# A minibinder on the helices and strands of a UPF0102 protein

The binder covers a surface formed by the target's N-terminal helical region and a neighbouring pair of strands joined by a short loop. The target is the clostridial UPF0102 protein E7335_08260.

Target sequence: MNEHYRILTGENVAEEYLVSRGAKVLERNFRTRVGEIDLIVEMNGCIAFVEVKRRSTPRFGRPADAVTPAKRRKIILCAKQYIAMHHITSTRLRFDVVELTPGSINHIPGAFDATGMA

The 70-residue starting binder lays two helices across this surface: MKKKMSKELLEVLKRLFEKFLKRNAKKLGKKGLKKAVREFDRSLKKRFGEPFSKEFDIFRRLAAKYIRRA

Predicted complex (target, then binder):
């Protein structure tokens, strides 16, 4: 009865968008002790760890600013656990953001990276 | 001033709506599907702002197709 409310979640909208652009979904709502990743996909020979953000209005700033340093750290640590679990050694990795604003959807490939991560 | 929905978002919502209709047409019957379509429209307006007249026509036509068959 409430299926229609679930189909319009930010995660489902982002997933459908990425799949329509050729993405293959590897995992949904991947969770570990250190954090969680909204969506993990393969596209264009790359594995993308996707954070879905809903915003009420477009904002000035860089796409990377949509995810705080603390959140980036959790996502990166969680991604390392996924990589180890699935024995991923040679595939390119990327951290993406999908932003949802009223009336639009924006996929930001490579919104941040693991550079400088301890 | 009227709100514009991006082409990308509209396509995504259309696919999600059609999946919803396909999954629920047999399950709900004609009356149930009509109610679910109204609730979907209400949810769409809440989450993404008010639908534009042209985009809304597409959703209505899709809904009518599945309701007729239910």
């Amino acid at each position: 009865m409430n299926e229609h409310y679930r189909i319009l979640t930010g995660e489902n909208v982002a997933e459908e968008y990425l799949v329509s652009r050729g993405a293959k979904v590897l995992e949904r709502n991947f969770r570990t002790r250190v954090g969680e990743i909204d969506l993990i996909v393969e596209m264009n020979g790359c594995i993308a760890f996707v954070e879905v953000k809903r915003r009420s209005t477009p904002r000035f700033g860089r796409p990377a600013d949509a995810v705080t340093p603390a959140k980036r750290r959790k996502i990166i640590l969680c991604a390392k656990q996924y990589i180890a679990m699935h024995h991923i050694t040679s595939t390119r990795l990327r951290f993406d953001v999908v932003e949802l604003t009223p009336g639009s959807i924006n996929h930001i490939p490579g919104a941040f990276d693991a550079t400088g991560m301890a | 001033m009227k709100k514009k929905m991006s082409k990308e978002l509209l396509e995504v919502l259309k696919r999600l709506f059609e999946k919803f209709l396909k999954r629920n047409a047999k399950k709900l019957g004609k009356k149930g599907l009509k109610k679910a379509v109204r609730e979907f429209d209400r949810s769409l307006k809440k989450r993404f702002g008010e639908p534009f007249s042209k985009e809304f026509d597409i959703f209505r036509r899709l809904a009518a197709k599945y309701i007729r068959r239910a």

All structures and outcomes here come from prediction, and none from measurement. Each mutant is built on and compared with the reference, the best design up to that point.

## The first helix and its leading loop

The first mutant combines L9Q and L16F. Binder L9 rests on target G103, S104 and I105, and binder L16 on target I7, V13 and E16. Predicted binding is greatly diminished, and no reliable pose emerges. A polar amide at 9 or a bulky ring at 16 could each disturb the packing, but their effects cannot be separated.

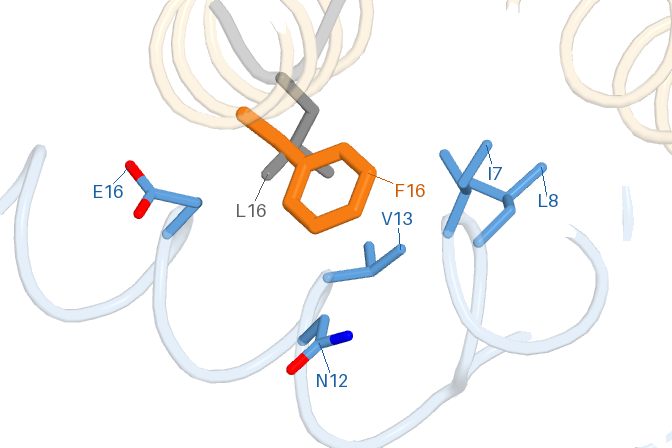
L16F near target I7, V13 and E16, with the old side chain gray, the new one orange and target residues blue. Throughout, dashed lines are the polar contacts of just the one model drawn; some don't hold up in repeat predictions, and the text doesn't count them.

S6N and L9D alter the same leucine and binder S6, which touches target S104 and forms a backbone hydrogen bond with G103. Due to these changes, the modelled interaction is severely undermined, leaving the binder's placement uncertain. Burying a carboxylate is a plausible cost, although S6N may contribute.

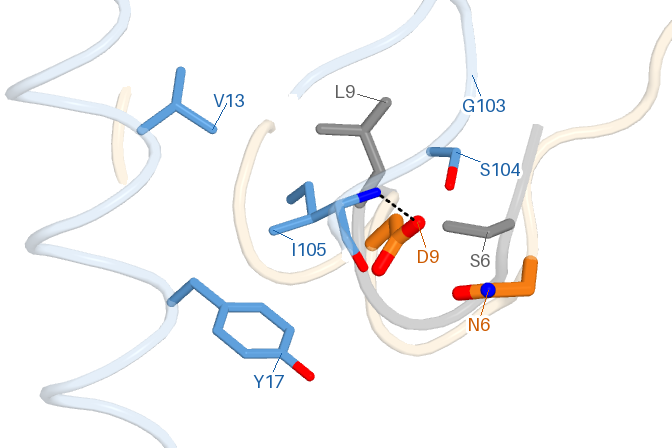
L9D and S6N beside target G103, S104 and I105.

The next pair is E8P and N24K. Binder E8 lies against target Y17, while binder N24 has no lasting partner. With both changes, predicted binding goes up, and this mutant becomes the reference. P8 keeps the tyrosine contact, and binder K24 and R23 both form salt bridges with target E3. Binder L9 also reaches target L100 and binder F48 meets target P102, while binder S43 leaves target Y5. Charge pairing may help, as may proline, which is often well accommodated at the start of a helix.

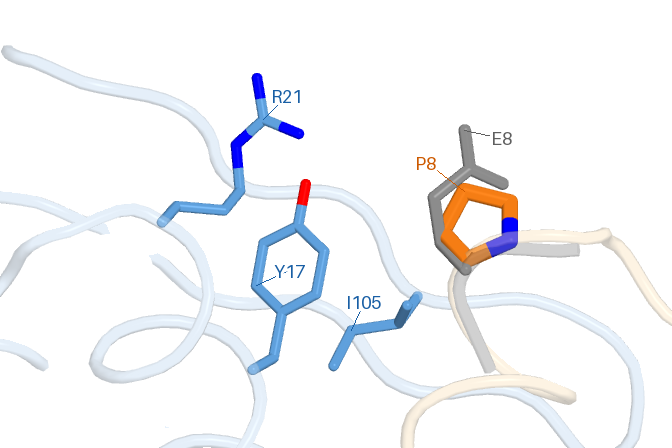
E8P with target Y17, R21 and I105.

F20A removes the ring that the binder sets against target I7. Introduced alone, it gives a computed affinity that is compromised. Alanine only grazes I7, and binder L9 loses target L100, which suggests that the ring both covers a nonpolar patch and helps seat the helix.

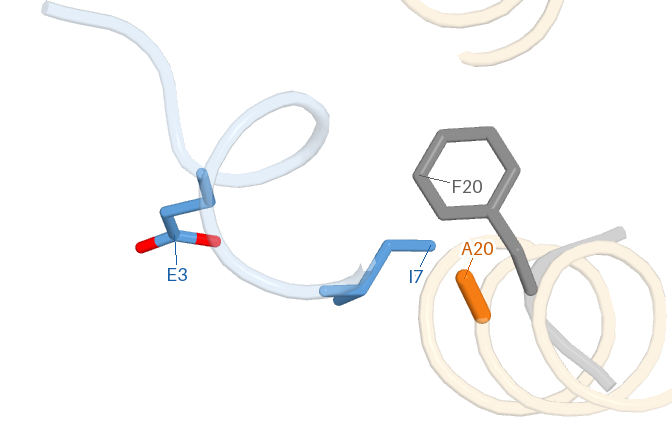
F20A near target E3 and I7.

L9R replaces the binder leucine lying on target L100, G103, S104 and I105. Versus the reference, it is predicted to bind far worse, with no dependable pose. This single change shows the sensitivity of position 9. Together with glutamine and aspartate, arginine points to a site that accepts polar groups poorly.

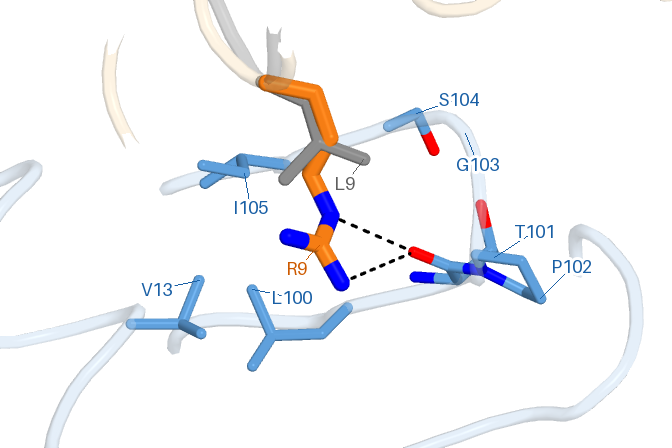
L9R beside target L100, G103, S104 and I105.

## The two helices around target I7, L8 and V13

L13M accompanies R47N. Binder L13 only brushes target L8 and V13. Binder R47 lies along target L8 and hydrogen-bonds to its backbone, despite the like charge of target R54 nearby. The mutant's modelled engagement likely fades. M13 settles against L8, but N47 scarcely touches it, and the links from binder L9 to target L100 and binder R23 to target E3 disappear. Asparagine may be too short to do the arginine's work.

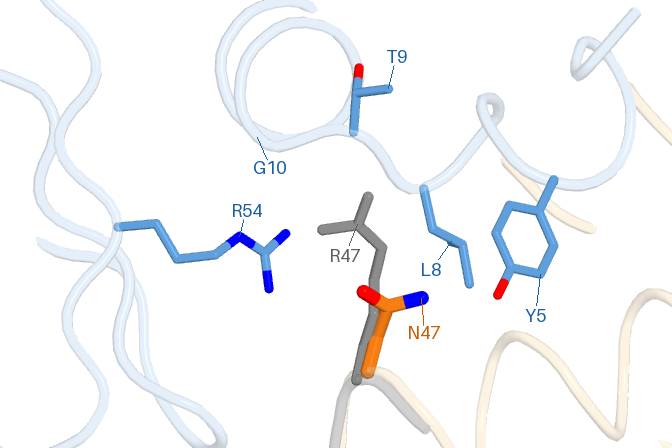
R47N among target Y5, L8 and R54.

Here V12F is examined, at a binder valine set against target V13, E16 and Y17. Predicted binding is sharply diminished, and the complex has no trustworthy arrangement. The ring probably needs more room than this spot on the target helix offers.

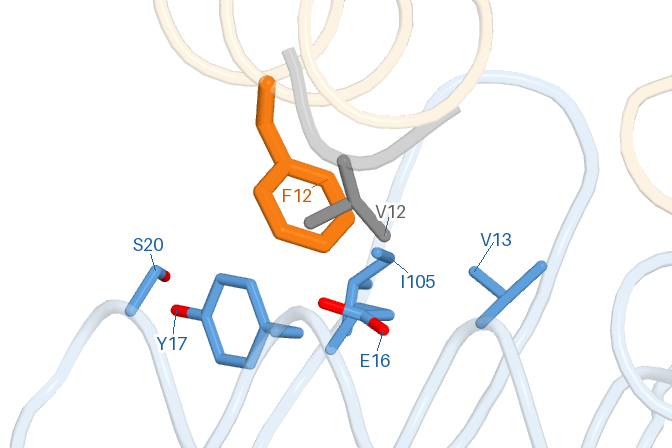
V12F facing target V13, E16 and Y17.

F20M and R23L change the binder's ring on target I7 and one of its salt bridges to target E3. The computed interaction is undermined. M20 contacts target H4 instead, and L23 finds no steady partner. Binder K46 gains target Y5, while binder L9 loses target L100. Uncovering I7 and removing a charge pair are both plausible costs.

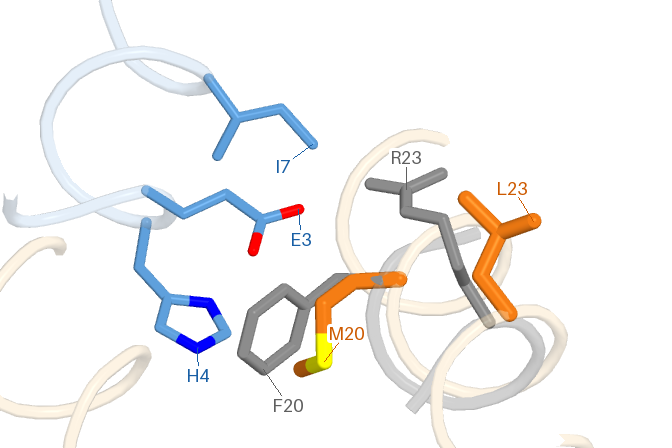
F20M and R23L near target E3, H4 and I7.

L13V and F40I involve the lightly engaged binder L13 and binder F40, which spans target H4, I7 and L8. For this pair, predicted binding goes down. V13 of the binder meets target L8, but I40 retains only I7. Binder L16 also loses target I7, and binder L9 loses target L100. A branched side chain probably cannot match the ring's coverage, though L13V may share responsibility.

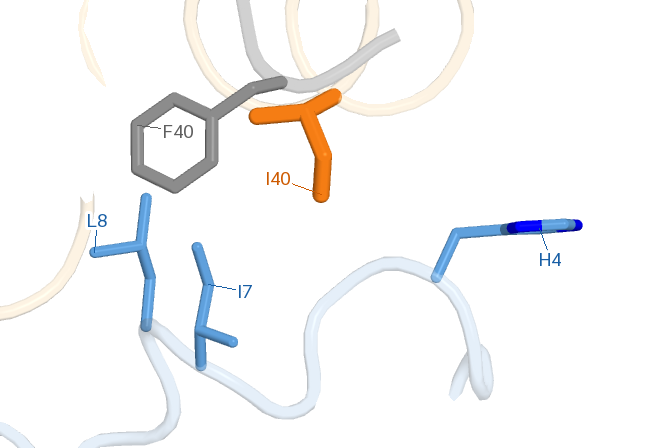
F40I against target H4, I7 and L8.

## The first helix along target V13, E16 and Y17

R15K is paired with L16F. Binder R15 forms a salt bridge with target E16, and binder L16 touches target I7, V13 and E16. Together, the changes give an expected affinity that is badly compromised, without a credible pose. Because lysine preserves the charge and L16F has now appeared in two such mutants, crowding by the ring is the likelier cause, though L16F is not tested alone.

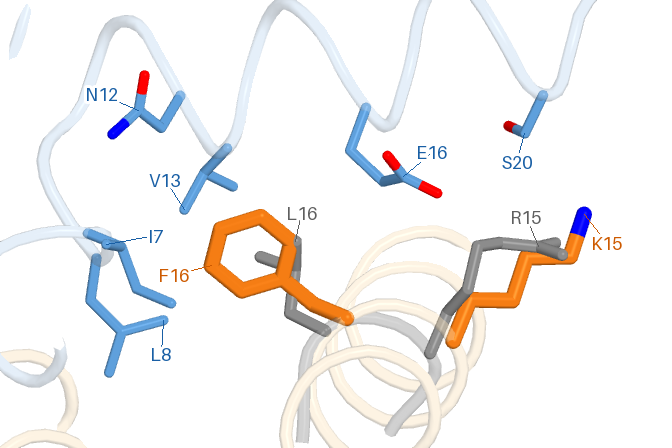
L16F and R15K near target I7, V13 and E16.

V12L adds one carbon to the binder side chain on target V13, E16 and Y17. Versus the reference, it is predicted to bind much worse. Leucine keeps all three partners, while binder L16 loses target V13. These contacts hardly explain so large an effect, but both leucine and phenylalanine fit the idea that extra bulk at 12 displaces the helix.

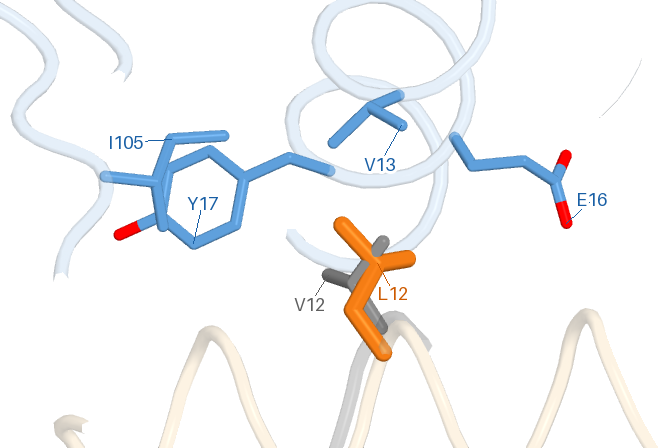
V12L facing target V13, E16 and Y17.

Another mutant joins V12L to L44Y, where the binder leucine touches target L8. Its modelled engagement likely fades markedly, and no pose is well defined. Since V12L alone could account for the drop, little can be inferred about tyrosine at 44.

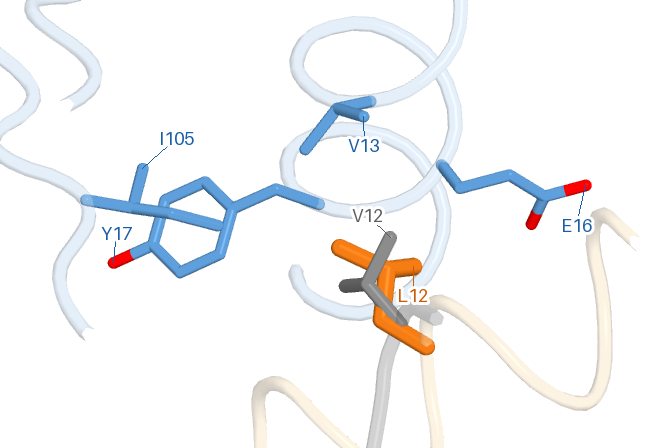
V12L, from the double mutant, with target V13, E16 and Y17.

Here P8S is examined, replacing the binder proline beside target Y17. Predicted binding is essentially unaffected, and the reference keeps proline. Serine makes only glancing contact with target Y17 and I105. Close packing here thus seems dispensable, and proline itself may not explain the earlier gain.

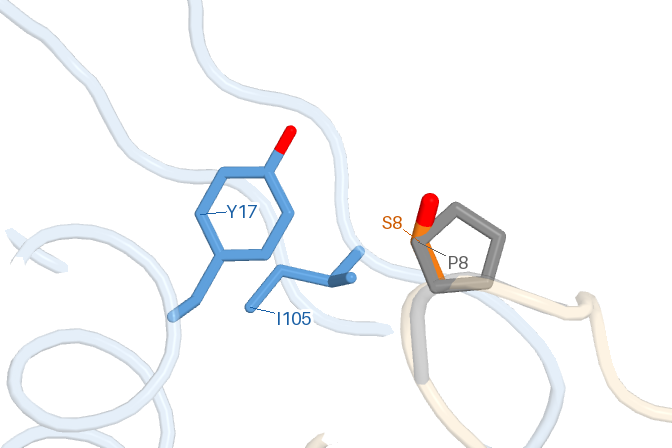
P8S near target Y17 and I105.

## The second and third helices

S43E comes with P51A. In the reference, binder S43 touches target H4, while binder P51, in the third helix, has no stable target contact. Due to this pair, the predicted interaction is reinforced, and both changes are carried forward. E43 lies against target Y5 and L8, and A51 remains without a partner. Glutamate's longer chain may fill space that serine leaves open, or alanine may suit the third helix better.

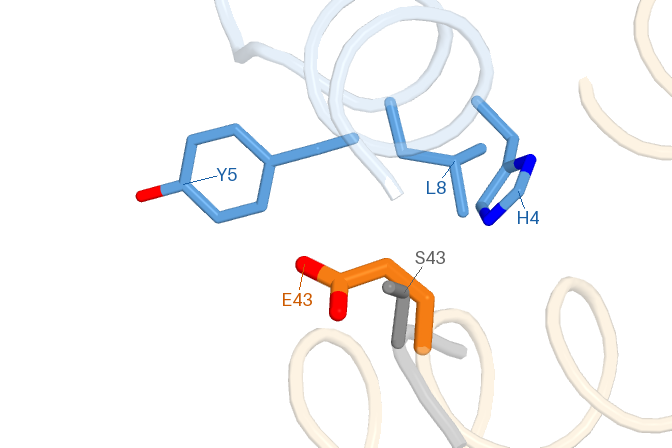
S43E beside target H4, Y5 and L8.

K54S changes another third-helix residue of the binder with no consistent target contact. With serine here, computed binding goes up, making this the new reference. S54 has no partner either. Binder M5 loses target G103, and binder F52 loses target P102 and G103. The contacts do not explain the gain.

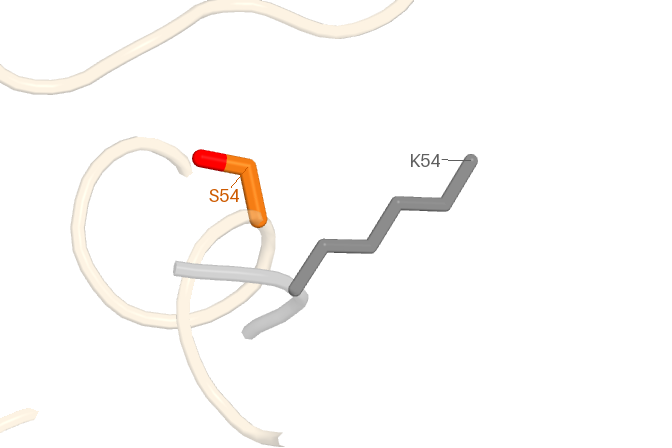
K54S, with no target residue close enough to be drawn.

R47S and F48M alter adjacent binder residues: R47 lies on target Y5 and L8 and bonds to the L8 backbone, while F48 rests on target P102. Introduced together, they give a predicted affinity that is heavily compromised. Both replacements barely reach the target. Binder F52 regains target P102 and G103, but binder L9 loses target L100, and binder F40 and E43 lose target H4. As with asparagine, a short residue at 47 seems inadequate, and losing the F48 ring may add to the cost.

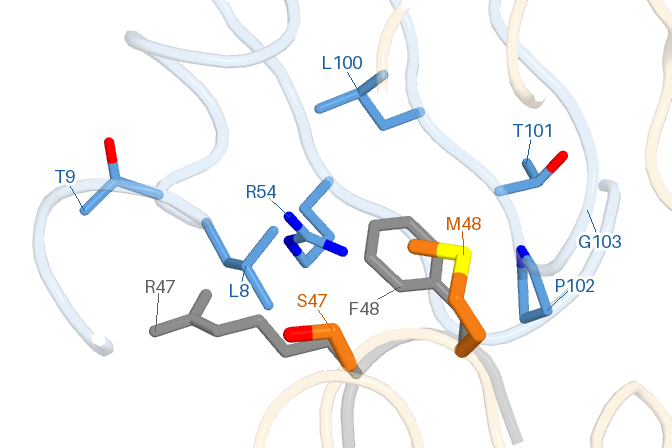
R47S and F48M near target L8, R54 and P102.

F20W and F40L exchange the binder rings that meet target I7, with F40 also covering target H4 and L8. Versus the reference, the mutant is predicted to bind worse. W20 keeps I7 and hydrogen-bonds to the H4 backbone, while L40 touches target Y5 and L8. Binder L16, R23 and E43 lose target I7, E3 and H4, respectively. The added hydrogen bond apparently cannot offset the rearranged packing, for which either change could be responsible.

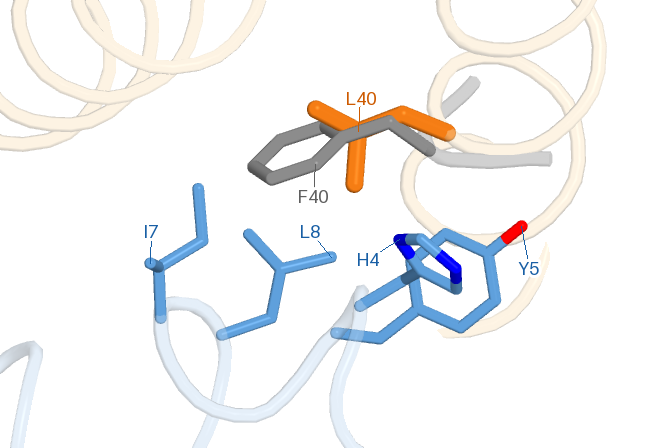
F40L among target H4, Y5, I7 and L8.

## The interface as a whole

The best design carries E8P, N24K, S43E, P51A and K54S. It is predicted to bind far better than the starting binder, with a confidently modelled interface.

Final sequence: MKKKMSKPLLEVLKRLFEKFLKRKAKKLGKKGLKKAVREFDRELKKRFGEAFSSEFDIFRRLAAKYIRRA

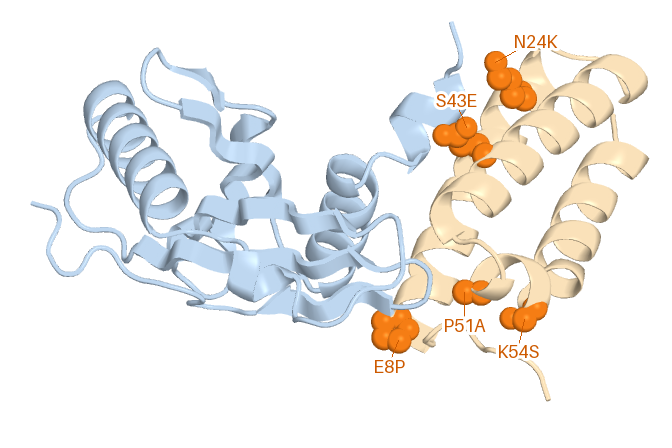
The final complex, with the target pale blue, the binder pale orange and side chains that differ from the start as orange spheres.

The predictions favor a closely fitted nonpolar core. On the binder's first helix, this means leucine at 9 against target L100 and G103 to I105, a compact valine at 12 against target V13, E16 and Y17, and phenylalanine at 20 on target I7. Leucine at 16, phenylalanine at 40 across target H4, I7 and L8, and phenylalanine at 48 on target P102 also appear preferable, though that evidence comes from paired changes.

Around this core, the favored design holds the backbone of target G103 through binder S6, and offers positive charges to target E16 from binder R15 and K19 and to target E3 from binder R23 and K24. Long side chains at binder 43 and 47 cover target Y5 and L8, with R47 also bonding to the L8 backbone. Binder position 8 accepts proline or serine.

The clearest things to avoid, according to the predictions, are a charged or polar residue at binder position 9, added bulk at 12 and loss of the ring at 20. A ring at 16, an aliphatic residue at 40 and a short side chain at 47 are probably unfavorable as well.